Client: The target is a DUF3791 domain-containing protein from Coriobacteriia: MTERTAREIDFSVFLIHRVAESWRKTPSETFRLLDDANIVSEYIVPFYDVLHTLGEERLVNDITELAKKRGVTL

The starting nanobody is: QWQLVESGGGLVQAGGSLRLSCTASGFAVSKYNFGWYRQTAGNEREWVAFISEIGNTDYADSVKGRFTISRDNAKNTVYLQMNSLKPEDTAVYYCATALDRRTRKASWGQGTPVTVSS

How does it sit?

Consultant: All structures and binding effects here are computed predictions, not laboratory measurements. Numbering runs sequentially along each chain, without an antibody scheme.

The nanobody covers a largely helical surface. Its CDR2 residue F50 rests against target Y43, F47 and V50, and its framework W47 against target D49 and V50. Other CDR2 residues reach target side chains from L54 to R70, while CDR1 and CDR3 gather around target E42.

Client: What does N33P+N56T do?

Consultant: In CDR1, N33 hydrogen-bonds to the target's E42 backbone and touches its F47; in CDR2, N56 hydrogen-bonds to target D62. The variant is predicted to bind far more weakly, with no reliable pose. Proline may distort the loop, but either mutation could be responsible.

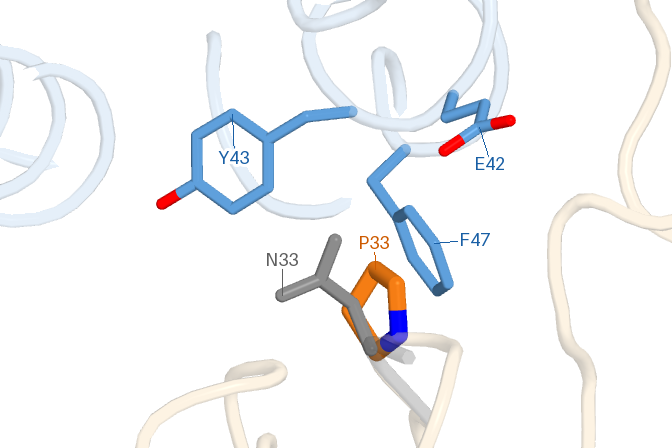
N33P near target E42, Y43 and F47, with the old side chain gray, the new orange and the target blue. Dashes in these pictures mark polar contacts in a single prediction; the text counts only contacts that most of the models share.

Client: And N33S+E53L?

Consultant: Besides N33, this changes CDR2's E53, which lies against target L66 and K69 and forms salt bridges with target K69 and R70. The pair is predicted to be very harmful. Both replacements keep the packing but lose the polar bonds, and either loss might matter.

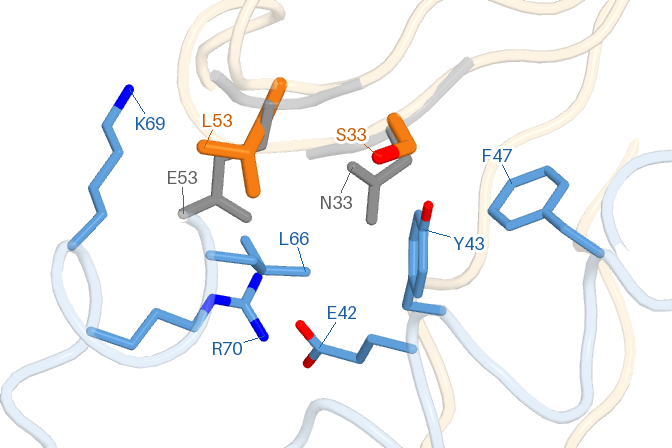
N33S+E53L with target E42, F47, L66, K69 and R70.

Client: What about E53D+R101S?

Consultant: This shortens E53 and replaces CDR3's R101, which touches target S41. Predicted binding is much weaker. No dependable pose emerges, so contacts cannot explain why.

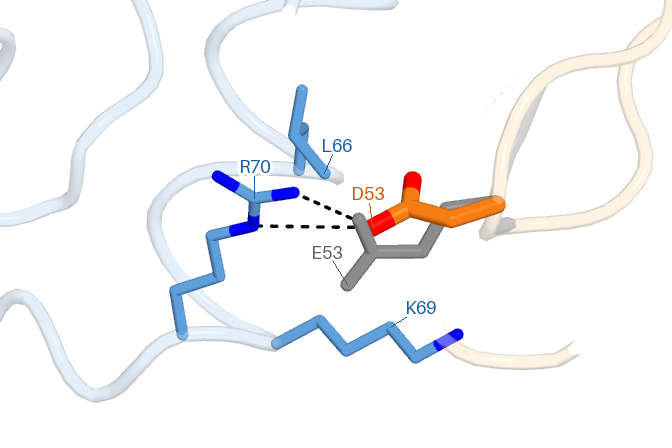
E53D beside target L66, K69 and R70.

Client: How does Y32N+E53D fare?

Consultant: Here the same shortening accompanies a change to CDR1's Y32, which leans on target E42. The variant is predicted to bind more weakly. N32 loses steady contact, and D53 keeps both salt bridges but no longer packs against target L66 and K69. Lost packing may outweigh new polar contacts from binder S30 and R101.

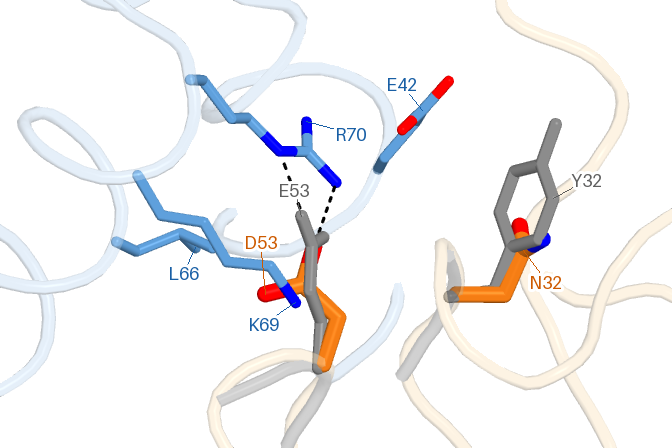
Y32N+E53D with target E42, L66, K69 and R70.

Client: And D58K+A98L?

Consultant: CDR2's D58 touches target L54 and pairs with target R58; CDR3's A98 sits against target E42 and P46. The mutations are predicted to be very harmful, leaving the pose uncertain. Lysine might repel the arginine, or leucine might crowd its site.

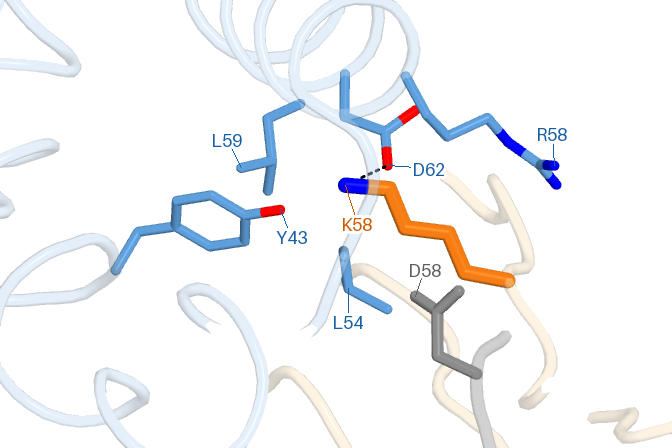
D58K near target L54, R58 and D62.

Client: What happens with N33S+T57I?

Consultant: N33 has its bond to the target's E42 backbone, while CDR2's T57 only grazes target R58. This variant is predicted to bind more tightly and becomes the baseline. S33 still meets target F47 without that bond, and I57 remains marginal, so contacts don't explain the gain. It does suggest that E53L was the costly partner earlier.

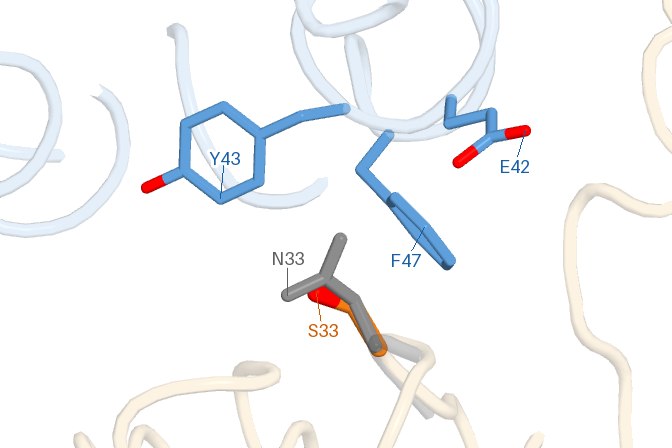
N33S beside target E42, Y43 and F47.

Client: From that baseline, what about F34R+R101K?

Consultant: CDR1's F34 brushes target F47, and R101 rests on target S41. Much weaker binding is predicted, although K101 gains a salt bridge to target E42 and R34 still brushes target F47. Position 34 usually faces a nanobody's core, where a charge could disturb the fold.

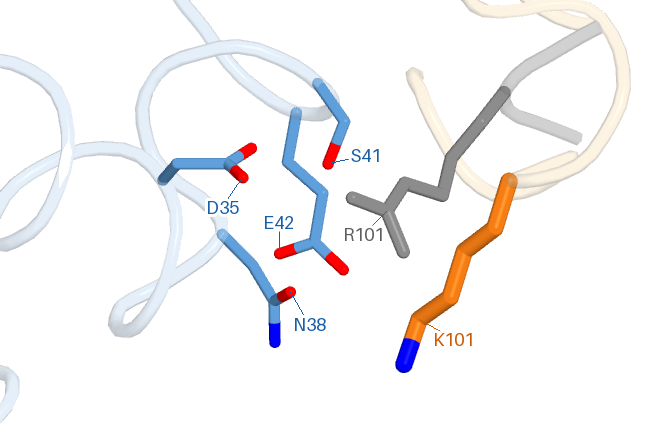
R101K near target S41 and E42.

Client: And E53F+D58S?

Consultant: Both acids form salt bridges, E53 with target K69 and R70, and D58 with target R58. Replacing them is predicted to be harmless, and the baseline stays. F53 lies against target L66, K69 and R70, while S58 and the I57 backbone hydrogen-bond to target R58. Aromatic packing may substitute for charge pairing, or D58S may offset a loss.

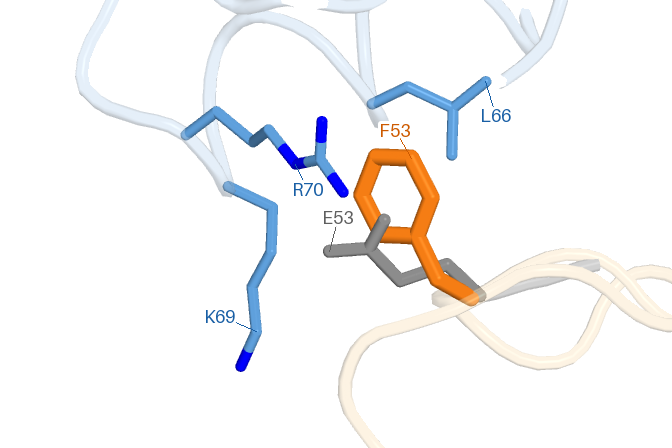
E53F beside target L66, K69 and R70.

Client: What does N56S+D58A do?

Consultant: N56 bonds to target D62, and D58 meets target L54 and R58. The pair is predicted to be helpful and joins the baseline. A58 makes only glancing contact, but S56 hydrogen-bonds to both target R58 and D62, and the I57 backbone also bonds to that arginine. Smaller side chains may let the loop settle against the helix, though neither mutation can be credited alone.

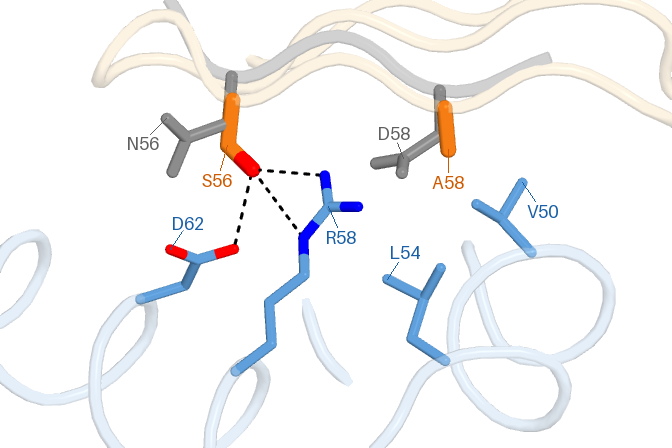
N56S+D58A with target V50, L54, R58 and D62.

Client: How about G55D+R101S?

Consultant: In this baseline, neither CDR2's G55 nor R101 has a steady target partner. Predicted binding is about unchanged, so neither mutation is kept. D55 makes no lasting contact and S101 only skims target S41, suggesting peripheral positions.

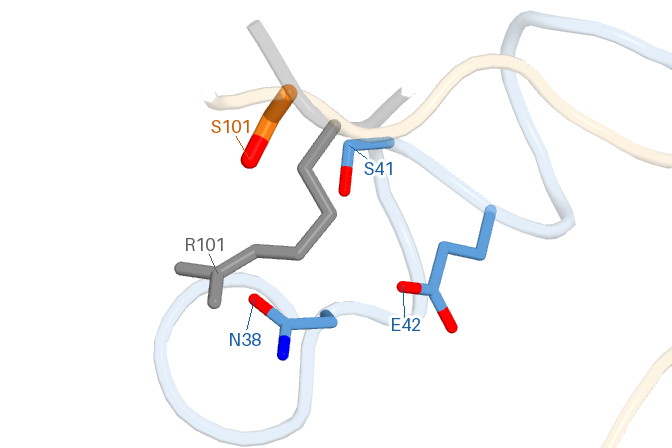
R101S near target N38, S41 and E42.

Client: And A96Q+A106M?

Consultant: In CDR3, A96 grazes target F47 and A106 has no stable contact. The variant is predicted to be neutral and is not adopted. The longer side chains add no contact, and binder D100 nears the like-charged target E42 without evident net cost.

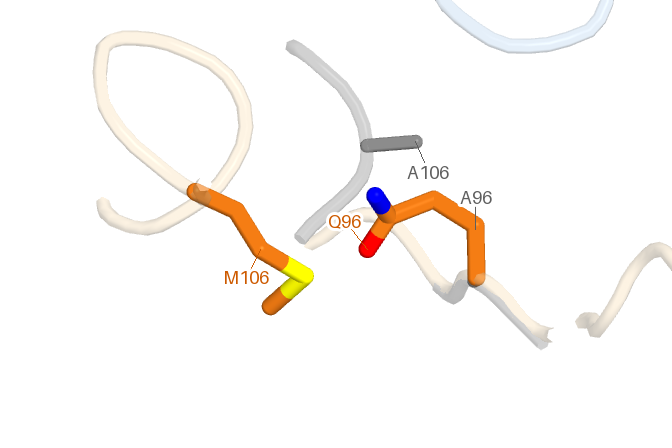
A96Q+A106M, with no target residue close enough to draw.

Client: What about G35F+F50M?

Consultant: CDR1's G35 scarcely reaches target F47, whereas F50 covers target Y43, F47 and V50. This is predicted to bind far more weakly. F35 now presses on target F47, but M50 misses target Y43. Losing the aromatic contact, or forcing bulk into a glycine site, could explain it.

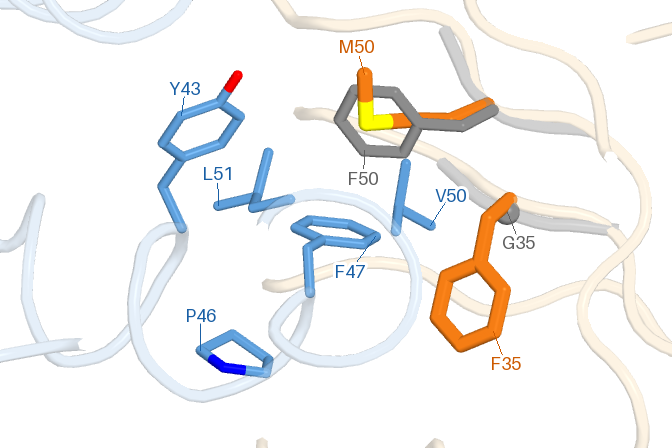
G35F+F50M with target Y43, F47 and V50.

Client: And S33A+E53R?

Consultant: S33 touches target F47, and E53 pairs with target K69 and R70. The prediction is much weaker binding, without a trustworthy pose. An arginine facing two positive residues plausibly causes repulsion, though S33A may contribute.

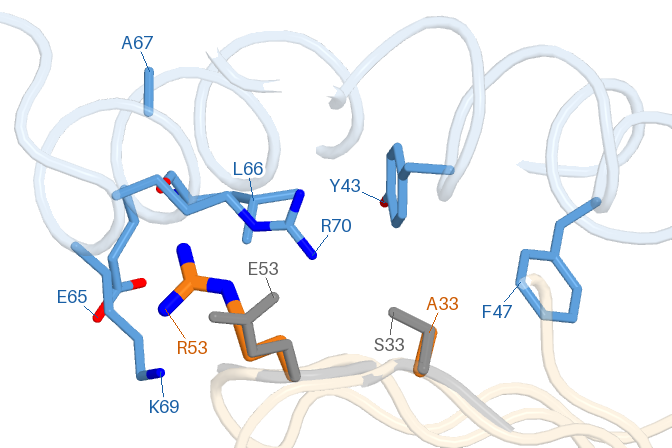
S33A+E53R laid onto the earlier design's pose, near target F47, K69 and R70.

Client: How does F50G+S52M fare?

Consultant: F50 fills the hydrophobic patch, and its CDR2 neighbor S52 lightly touches target Y43. The combination is predicted to be harmful. M52 takes over target Y43, F47 and V50 and reaches L51, but the pose shifts. Binder W47 loses a hydrogen bond to the target's D49 backbone, and E53 and I54 stop packing against target K69. Methionine seems only a partial substitute for the ring.

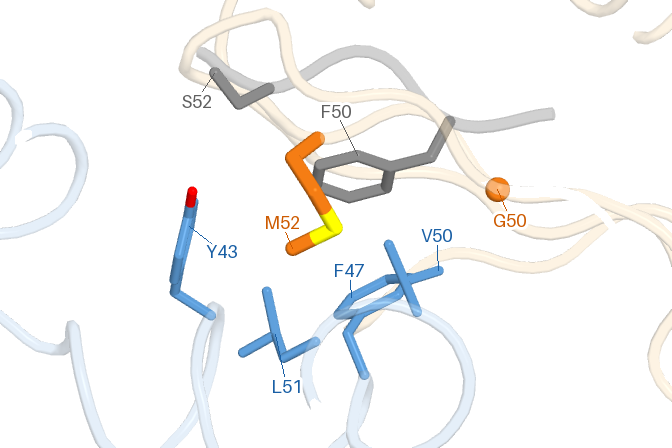
F50G+S52M with target Y43, F47, V50 and L51.

Client: What about S30W+F34W?

Consultant: These CDR1 residues just brush target K69 and F47, respectively. The mutations are predicted to be harmless, but are not carried forward. Both tryptophans remain at the fringe, so their bulk apparently adds little.

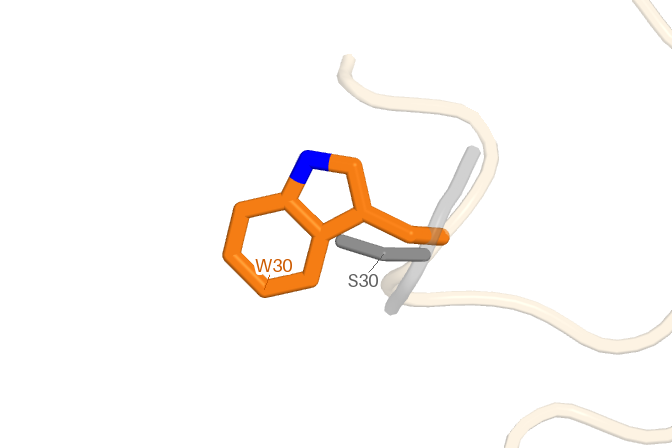
S30W, with no target residue near enough to show.

Client: And R101S+T103S?

Consultant: Neither CDR3 residue engages the target consistently. The variant is predicted to bind about as tightly as the baseline, which stands. S101 skims target S41 and E42 and S103 finds no partner, so this stretch probably contributes little.

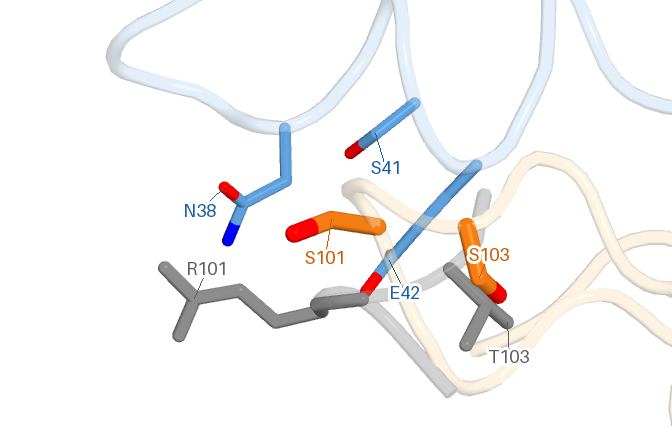
R101S+T103S near target N38, S41 and E42.

Client: What does E53D+R101S do on this baseline?

Consultant: E53 still has its packing and both salt bridges, while R101 has no steady contact. The pair is predicted to be very harmful. D53 bridges to target R70 and makes a backbone hydrogen bond with target K69, but loses the packing and the other bridge. Since R101S is tolerated in other pairs, aspartate's shorter reach is the likely cause.

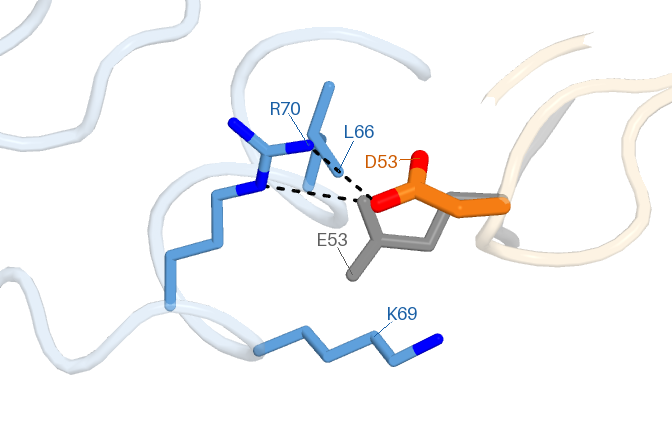
E53D with target L66, K69 and R70.

Client: And K31L+E53D?

Consultant: CDR1's K31 makes a backbone hydrogen bond with target R70, also a partner of E53. Far weaker binding is predicted. L31 loses that bond, and D53 keeps both salt bridges without the packing. Either may contribute, but charge alone again seems insufficient.

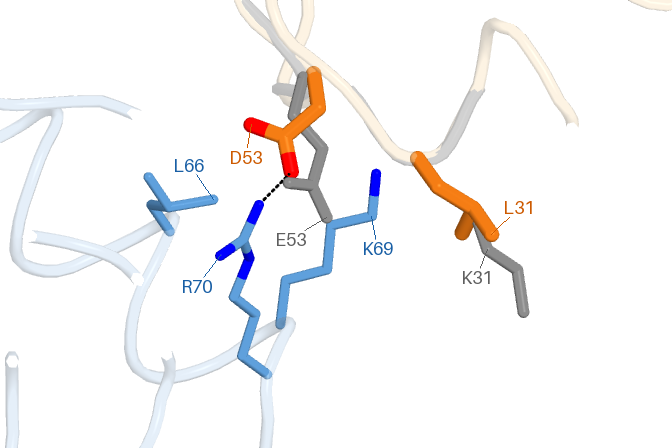
K31L+E53D beside target L66, K69 and R70.

Client: Which design comes out best?

Consultant: The one carrying N33S+N56S+T57I+D58A, predicted to bind far more tightly than the start, with a confidently modelled interface: QWQLVESGGGLVQAGGSLRLSCTASGFAVSKYSFGWYRQTAGNEREWVAFISEIGSIAYADSVKGRFTISRDNAKNTVYLQMNSLKPEDTAVYYCATALDRRTRKASWGQGTPVTVSS

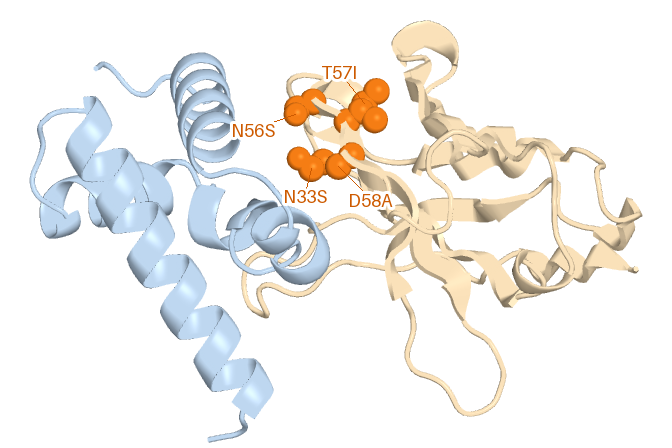
The final complex, with the target pale blue, the binder pale orange and side chains that differ from the start as orange spheres.

Client: So what does this target want from a binder?

Consultant: The predictions favor an aromatic center, with binder F50 on target Y43, F47 and V50, and binder W47 on target D49 and V50. Around it, the best design keeps Y32 and A98 against target E42, a small S33 against target F47, and K31 bonded to target R70.

In CDR2, they favor glutamate at 53, long enough to pack against target L66 and K69 while pairing with K69 and R70, with binder I54 packing alongside. Phenylalanine at 53 is tolerated, at least with D58S. Small side chains at binder 56 and 58 suit target R58 and D62, with serine 56 and the backbone of 57 supplying hydrogen bonds.

Because the mutations come in pairs, individual blame is inferred. Still, the predictions argue against aspartate, leucine or arginine at binder 53, and against removing the ring at 50. They also suggest caution with proline at 33, positive charge at 34 or 58, and bulk at 35 or 98.